# Design review: a minibinder for a Trichonephila DEK C-terminal domain-containing protein

Target sequence, possibly a single domain of the protein: MYKNALKEDLIRVVEDLDGTVESTDTIAKLKTKIEKSSTFESDPDFVKTLIQNCIDERVSRNEREATLEKQKVELA

Starting minibinder, 87 residues: SDEAKEIIQEIRKLIKQLPILLRMLKREEQKEKKLKKEKKKAKSKKGKKKLEEELKKVRKLINAILKRIRKVIIIIIILIFILRQVA

Co-folded model of the target and the binder:
């Protein structure tokens, strides 16, 4: 479920589930908050989809930024 | 009664999820609209294919959000029915 998830992805998921994120929360604590949520209990597949979407959005954003940086270097 | 109060609290939790789901849905629908415009303007076959892959992911999430909204509404209806029996 958490393959390739970074702390920032888990923070977004906790926030989407209307949970509270503390600045001191570890990755382990964030996973616990996700797994104790009422949404996870009643619909774990939806939570899996949210996690994968957060990962995919981060990867897509990084690819777009890398492409723009390559284009800037080629134009220099 | 304690049973009725517990059911009301569960209904309130579920109702609070609906605005969050609707916000996610609106966000993804706007992302879909933007990606459709970008795909129409794309000039290369590779660029169009990458944008179509992004569109597939957005549409899958839109469908998952809609499915979750339907589940939440159905559960609320069932809980209201149970509440009438214990109140």
């Amino acid at each position: 479920m958490y393959k390739n998830a970074l702390k920032e992805d888990l923070i977004r998921v906790v926030e989407d589930l209307d949970g509270t994120v503390e600045s001191t929360d570890t990755i382990a604590k964030l996973k616990t908050k996700i797994e104790k949520s009422s949404t996870f209990e009643s619909d774990p597949d939806f939570v899996k989809t949210l996690i994968q979407n957060c990962i995919d959005e981060r990867v897509s954003r990084n690819e777009r930024e890398a492409t723009l940086e390559k284009q800037k270097v080629e134009l220099a | 009664s304690d049973e009725a109060k517990e059911i009301i609290q569960e209904i309130r939790k579920l109702i609070k999820q609906l605005p969050i789901l609707l916000r996610m849905l609106k966000r993804e629908e706007q992302k879909e609209k933007k990606l459709k415009k970008e795909k129409k303007k794309a000039k290369s076959k590779k660029g169009k294919k990458k944008l179509e892959e992004e569109l597939k992911k957005v549409r899958k999430l839109i469908n998952a959000i809609l499915k979750r909204i339907r589940k939440v509404i159905i559960i609320i209806i069932i809980l209201i029915f149970i509440l009438r029996q214990v109140a």

The site is mostly helical and strongly acidic. Target Phe46 offers a hydrophobic surface, and target Asp16, Asp18, Asp43 and Glu57 supply negative charge. Two binder helices meet this surface, with Leu21 from the first and Ala64 and Ile65 from the second resting on target Phe46.

All structures and binding effects here are computed rather than measured, and they may be mistaken. Every mutation is in the binder, and each design is built from and compared with the working design, the best one so far.

## 1. I20W+R23G+E28A

In the binder's first helix, Ile20 rests on target Asp18, Arg23 grazes target Asp16, and Glu28 sits near the like charge of target Glu57. I20W+R23G+E28A is expected to lower affinity for the target.

The tryptophan shifts onto target Asp16 and Leu17, binder Met24 loses its contact with that aspartate, and the glycine and alanine make no lasting contact. Crowding by the large ring, or a helix loosened by glycine, may outweigh any relief from charge repulsion.

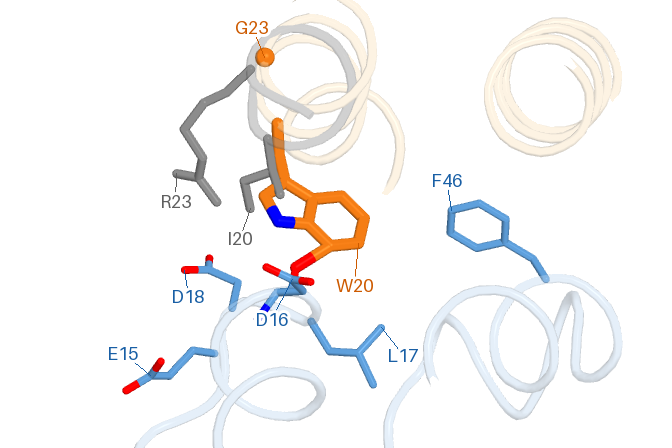
I20W and R23G near target Asp16, Leu17 and Asp18, with old side chains in gray, new ones in orange and target residues in blue. Dashes in these pictures mark polar contacts in a single prediction; some don't hold up in repeat predictions, and the text doesn't count them.

## 2. Q17I+L61M

Binder Gln17, in the first helix, brushes target Ser38 and Thr39, while Leu61, in the second, lies against target Asn53. Q17I+L61M seems to leave predicted affinity about intact, and the starting sequence remains the working design.

The isoleucine stays peripheral, and the methionine extends to target Phe46 and Leu50 as well as Asn53. A longer side chain can apparently reach this hydrophobic patch, though the added contacts bring no clear benefit here.

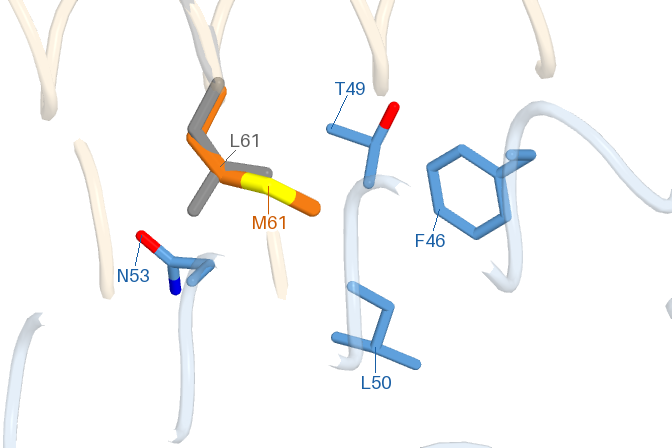
L61M beside target Phe46, Thr49, Leu50 and Asn53.

## 3. R27H+K31N

Binder Arg27 lies near the positive charge of target Arg12, and Lys31 forms a salt bridge with target Glu57. Once R27H+K31N is in the sequence, affinity is predicted to be lower.

The histidine only skims target Arg12, and the short, neutral asparagine has no steady partner. Losing the salt bridge probably costs more than easing the repulsion returns.

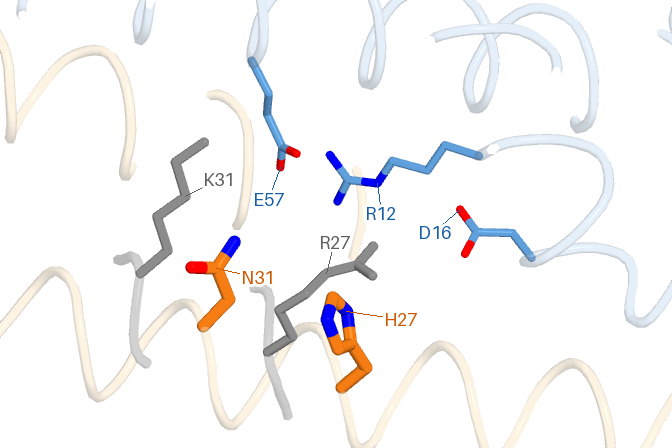
R27H and K31N with target Arg12, Asp16 and Glu57.

## 4. K31Y+A64L

Binder Lys31 pairs with target Glu57, and Ala64 sits against target Phe46. Put simply, K31Y+A64L is predicted to make this binder stick less tightly.

The tyrosine leans on target Glu57 but cannot complement its charge, and the leucine makes only glancing contact with target Phe46 and Thr49. The missing salt bridge is again a plausible cause, and binder position 64 may also lack room for leucine.

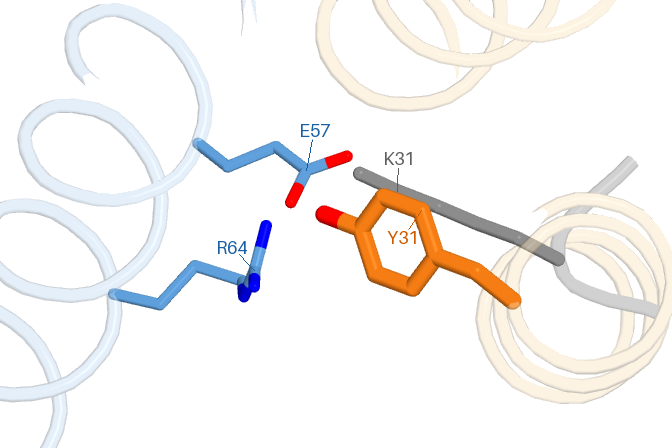
K31Y near target Glu57 and Arg64.

## 5. Q17T+L21Y+M24N

Along the binder's first helix, Gln17 lightly meets target Ser38 and Thr39, Leu21 contacts target Phe46, and Met24 contacts target Asp16. In brief, Q17T+L21Y+M24N seems to hurt predicted binding badly.

No reliable bound arrangement emerges, so contacts cannot explain the result. Making two hydrophobic positions more polar at once may weaken this face, but no single mutation can be blamed.

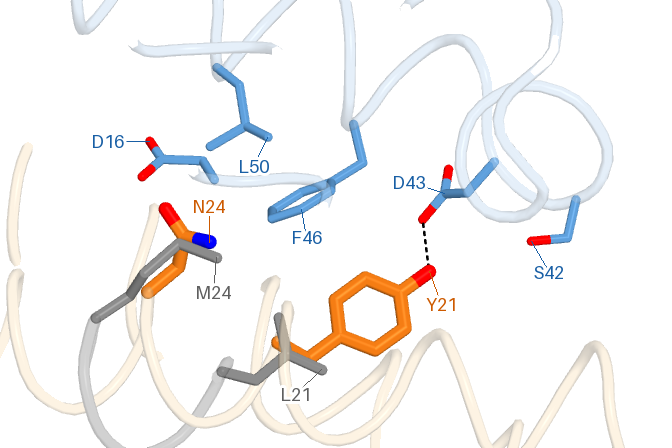
M24N and L21Y with target Asp16, Phe46 and Leu50.

## 6. G47E+R68H

In the binder's second helix, Gly47 has no steady target contact. Arg68 hydrogen-bonds to target Ser42, forms a salt bridge with target Asp43 and lies against target Phe46. G47E+R68H is expected to raise affinity greatly, and both mutations enter the working design.

The histidine nestles among target Thr39, Ser42, Asp43 and Phe46, hydrogen-bonding to Asp43. Binder Gln17 gains a hydrogen bond to the backbone of target Ser38. The compact ring may let the helices seat more closely, while glutamate may steady the helix better than glycine; their shares cannot be separated.

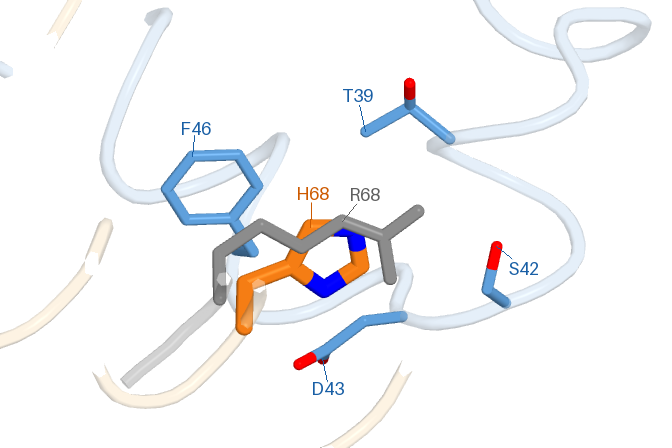
R68H among target Thr39, Ser42, Asp43 and Phe46.

## 7. L14N+L61N+H68I

Binder Leu14 grazes target Ser38 and Ser42, Leu61 meets target Asn53, and His68 hydrogen-bonds to target Asp43. L14N+L61N+H68I seems to diminish predicted affinity sharply.

The binder cannot be placed with confidence, so any explanation is tentative. Isoleucine cannot supply the histidine's hydrogen bond, and asparagine supports a helix less well than leucine.

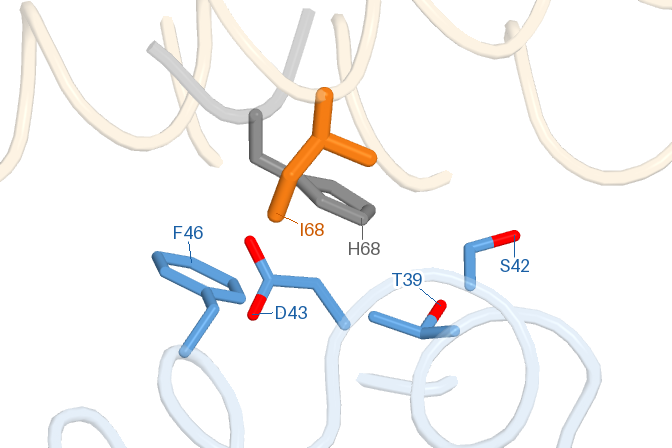
H68I with target Thr39, Ser42, Asp43 and Phe46.

## 8. Q17L+R23V

Binder Gln17 now hydrogen-bonds to target Ser38, Thr39 and Ser42, and Arg23 to the backbone of target Asp16. With Q17L+R23V in the sequence, affinity is predicted to be much lower.

The leucine still touches target Ser38 and Thr39, but neither new side chain can form hydrogen bonds. This cluster of target hydroxyls probably needs a polar partner. Isoleucine may have been tolerated in design 2 because the glutamine was not yet engaged.

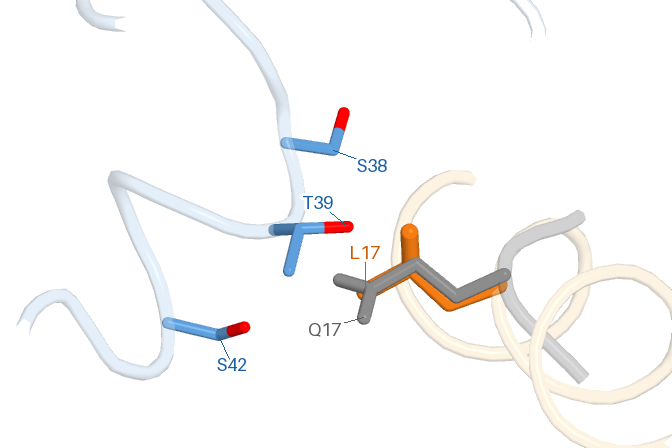
Q17L facing target Ser38, Thr39 and Ser42.

## 9. R27E+I65Q

In the working design, Arg27 forms a salt bridge with target Asp16, and Ile65 rests on target Phe46. In plain terms, R27E+I65Q is expected to make the binder hold far less tightly.

The glutamate finds no partner, and although the glutamine stays on target Phe46, binder Ala64 loses contact with that ring. An acid facing an acidic surface and an amide in a hydrophobic patch are both likely liabilities.

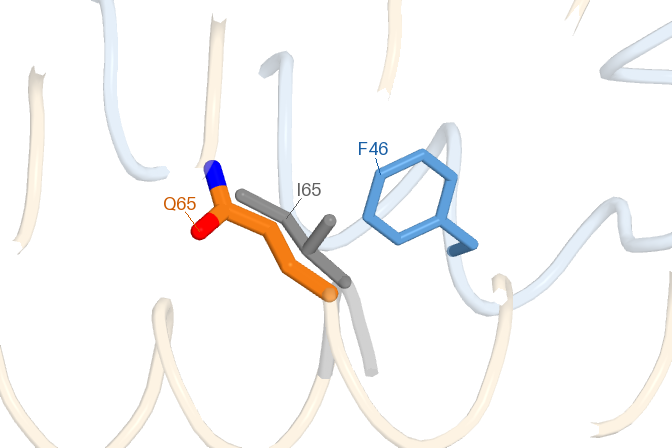
I65Q beside target Phe46.

## 10. E10V+Q17V+I65L

Binder Glu10 sits near the like charge of target Glu41, Gln17 bonds to the target's hydroxyl cluster, and Ile65 touches target Phe46. On a quick reading, E10V+Q17V+I65L seems to hurt modelled binding severely.

The leucine keeps the contact with target Phe46 and the repulsion disappears, but binder Val17 meets target Ser38 and Thr39 without hydrogen bonds. Their loss is the likeliest cause, as in design 8.

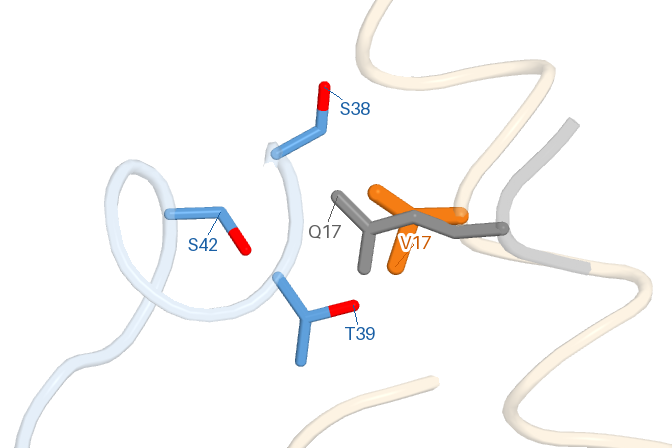
Q17V near target Ser38, Thr39 and Ser42.

## 11. R23K+E54S+H68R

Binder Arg23, Glu54 and His68 hydrogen-bond to the target at the Asp16 backbone, Ser60 and Asp43, respectively. R23K+E54S+H68R is expected to lower affinity substantially.

The lysine and serine make no lasting contact. The arginine recovers its salt bridge with target Asp43, but binder Gln17 loses its packing and backbone bond at target Ser38. This suggests that binder position 68 influences how the first helix sits, though the other lost bonds may matter too.

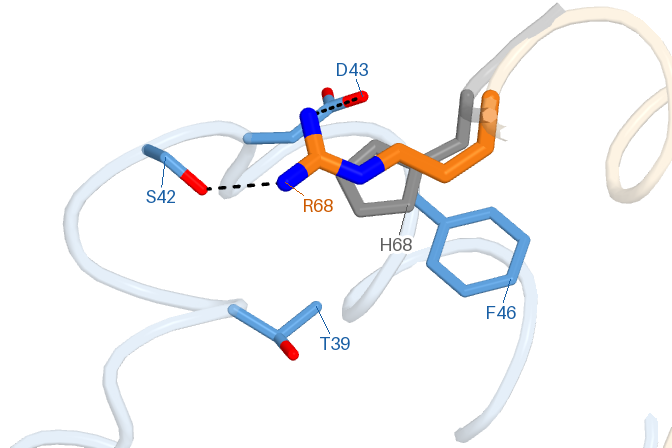
H68R with target Thr39, Ser42, Asp43 and Phe46.

## 12. I65W+H68K+K71R

Binder Ile65 and His68 both touch target Phe46, while Lys71 pairs with target Asp43 and bonds to the backbone of target Ser42. I65W+H68K+K71R appears to diminish computed affinity greatly.

There is no dependable model of this complex. Tryptophan may be too bulky beside target Phe46, and a flexible lysine may be a poor substitute for the histidine ring.

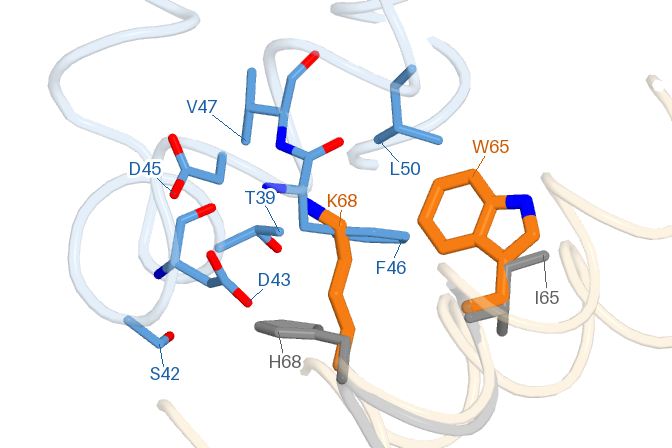
H68K and I65W, laid onto the working design's pose, near target Ser42, Asp43, Phe46 and Leu50.

## 13. L21Y+I65V

Binder Leu21 and Ile65 approach target Phe46 from different helices. Once L21Y+I65V is in place, affinity is predicted to be about unchanged, and the pair is not carried forward.

Both new residues keep that contact, and the tyrosine adds a hydrogen bond to target Thr39. Binder Gln17 meanwhile loses its bonds to target Thr39 and the Ser38 backbone, so gains and losses may cancel. Tyrosine at this position therefore need not be the culprit in design 5.

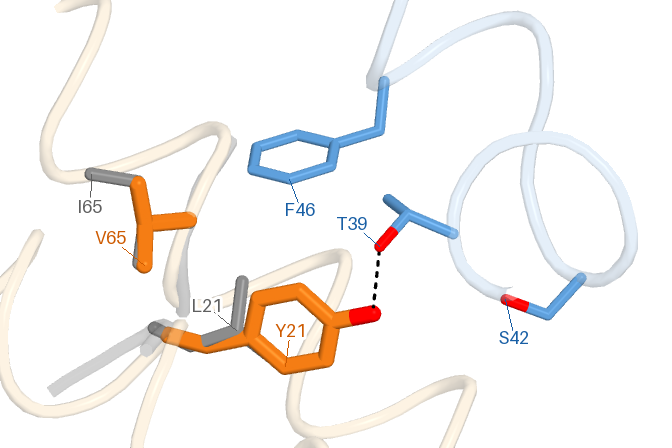
L21Y and I65V around target Thr39, Ser42 and Phe46.

## 14. I20T+E28P+H68R

Binder Ile20 lies on target Leu17 and Asp18, Glu28 is near target Glu57, and His68 contacts target Thr39, Ser42, Asp43 and Phe46. Put simply, I20T+E28P+H68R is predicted to loosen the binder's hold considerably.

The threonine adds a hydrogen bond to target Asp18. The arginine forms a salt bridge with target Asp43 but misses Thr39, and binder Gln17 again sheds contacts. This echoes design 11, although proline may also distort the first helix.

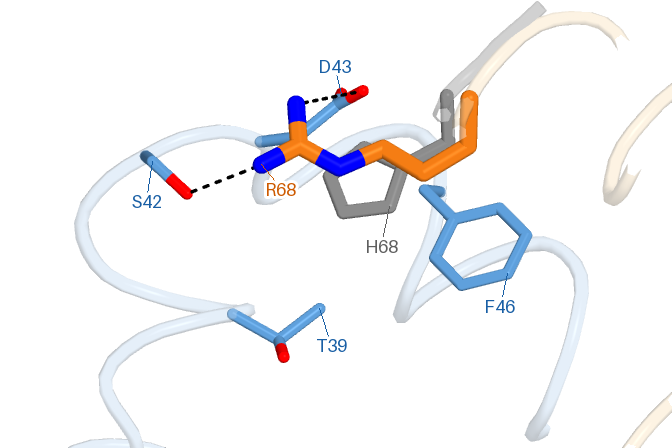
H68R beside target Thr39, Ser42, Asp43 and Phe46.

## 15. E10N+Q17H+K71S

Binder Glu10 neighbors target Glu41, Gln17 bonds to target Ser38, Thr39 and Ser42, and Lys71 engages target Ser42 and Asp43. In short, E10N+Q17H+K71S seems to hurt predicted binding badly.

The new histidine bonds only to target Thr39, and the asparagine and serine have no steady partners. A thinner polar network on both helices probably accounts for the drop.

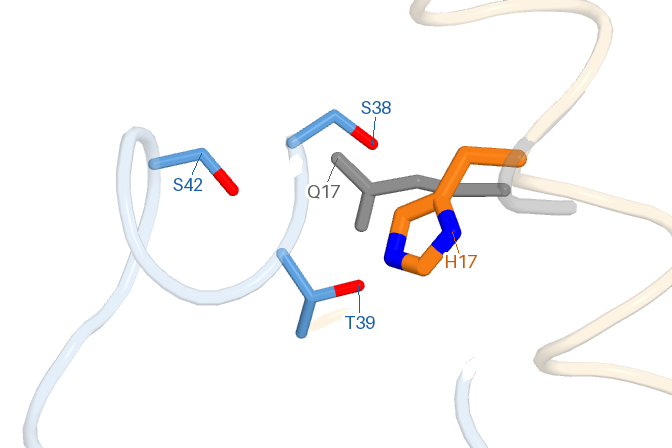
Q17H facing target Ser38, Thr39 and Ser42.

## 16. I20L+L61F+K71R

Binder Ile20 touches target Leu17 and Asp18, Leu61 meets only target Asn53, and Lys71 engages target Asp43 and the Ser42 backbone. I20L+L61F+K71R is expected to raise affinity, and all three mutations join the working design.

The phenylalanine spreads across target Phe46, Thr49, Leu50 and Asn53. The leucine retains only target Asp18, and the arginine keeps the backbone bond without the salt bridge. A rigid aromatic ring may cover the hydrophobic patch better than the flexible methionine of design 2, though its effect is not isolated.

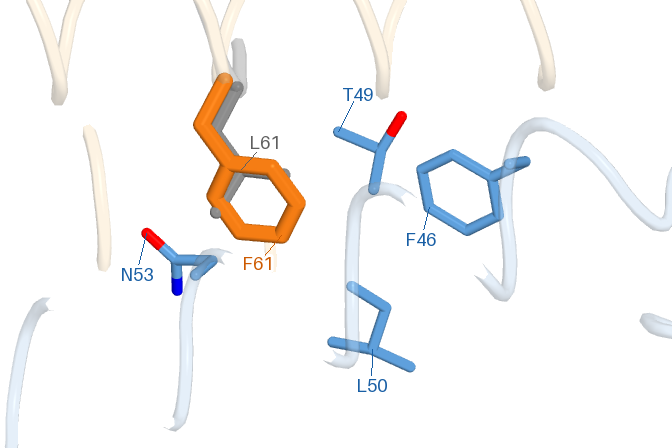
L61F with target Phe46, Thr49, Leu50 and Asn53.

## 17. L14Y+R23E+K57V

These binder residues make only light contact: Leu14 with target Ser38 and Ser42, Arg23 with target Glu15, and Lys57 with target Asp56. L14Y+R23E+K57V seems to diminish predicted affinity steeply.

The tyrosine settles on target Ser42, and binder Gln17 loses its packing against target Ser38. The glutamate has no partner, and the valine stays marginal. The ring may disturb the glutamine, and a less positive binder probably suits this acidic site poorly.

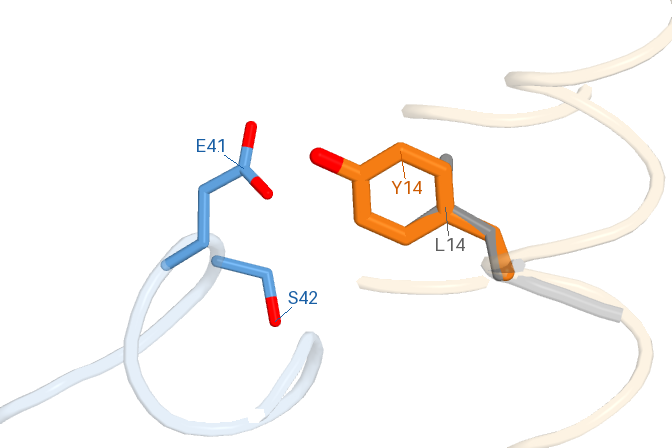
L14Y near target Glu41 and Ser42.

## 18. L14Y+M24F+R71Y

Binder Leu14 skims target Ser38 and Ser42, Met24 rests on target Asp16, and Arg71 holds target Asp43 and the Ser42 backbone. With L14Y+M24F+R71Y in the sequence, affinity is expected to be far lower.

The phenylalanine adds contacts with target Phe46 and Leu50, but binder Tyr71 scarcely reaches the target. Binder Tyr14 again lies on target Ser42 while Gln17 lets go of target Ser38. The lost hydrogen bonds likely outweigh the extra hydrophobic contact.

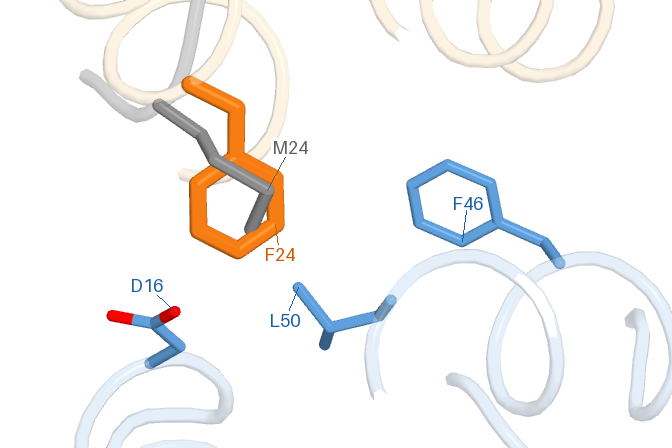
M24F among target Asp16, Phe46 and Leu50.

## 19. Q17K+L20F

Binder Gln17 bonds to target Ser38, Thr39 and Ser42, and Leu20 lies against target Asp18. Simply put, Q17K+L20F is predicted to make the binder stick much less tightly.

The lysine hydrogen-bonds only to target Ser42, and the new phenylalanine stays on target Asp18. Binder Phe61 and Ala64 both lose target Phe46. Lysine cannot both donate and accept hydrogen bonds as glutamine does, and either mutation may shift the binder's seating.

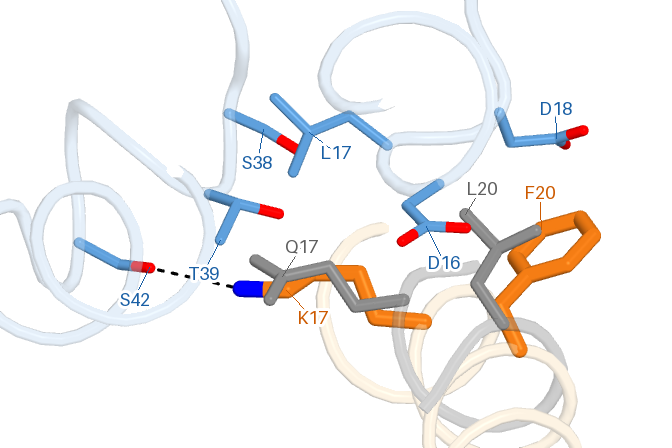
Q17K and L20F with target Asp18, Ser38, Thr39 and Ser42.

## The resulting binder and what the target favors

Design 16 is the best overall. It carries I20L+G47E+L61F+R68H+K71R, and its predicted affinity is far above that of the start, with a confidently modelled interface.

Final sequence: SDEAKEIIQEIRKLIKQLPLLLRMLKREEQKEKKLKKEKKKAKSKKEKKKLEEELKKVRKFINAILKHIRRVIIIIIILIFILRQVA

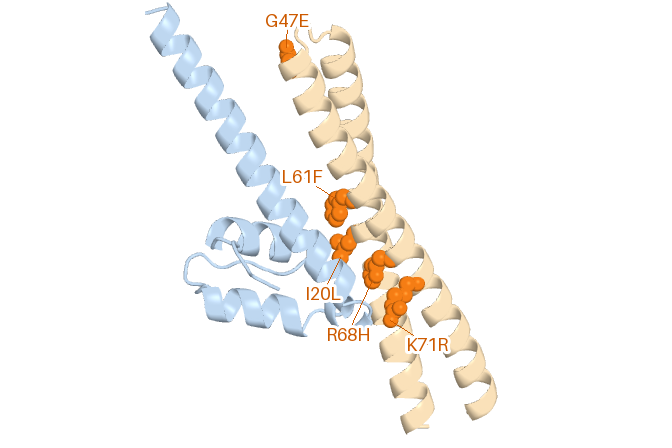
The whole final complex, with the target in pale blue, the binder in pale orange and side chains that differ from the start as orange spheres.

The predictions favor a hydrophobic cover for target Phe46, built from binder Leu21, Phe61, Ala64 and Ile65. Tyrosine at 21 together with valine at 65 is tolerated. Designs with leucine at 64, or glutamine or tryptophan at 65, fare worse, though mutations always arrive in groups and each preference is an inference.

Beside that patch, the predictions favor a close polar fit: binder Gln17 against target Ser38, Thr39 and Ser42, binder His68 against target Asp43, and lysine or arginine at binder position 71 to reach the target's Ser42 backbone. Once this network forms, every design that replaces the glutamine or the histidine is predicted to bind far more weakly.

Around the rim, the predictions favor keeping binder Arg27 and Lys31 opposite target Asp16 and Glu57. They argue against turning basic binder residues acidic, placing tyrosine at position 14, putting glycine or proline in the first helix, or giving up the polar network for more hydrophobic contact.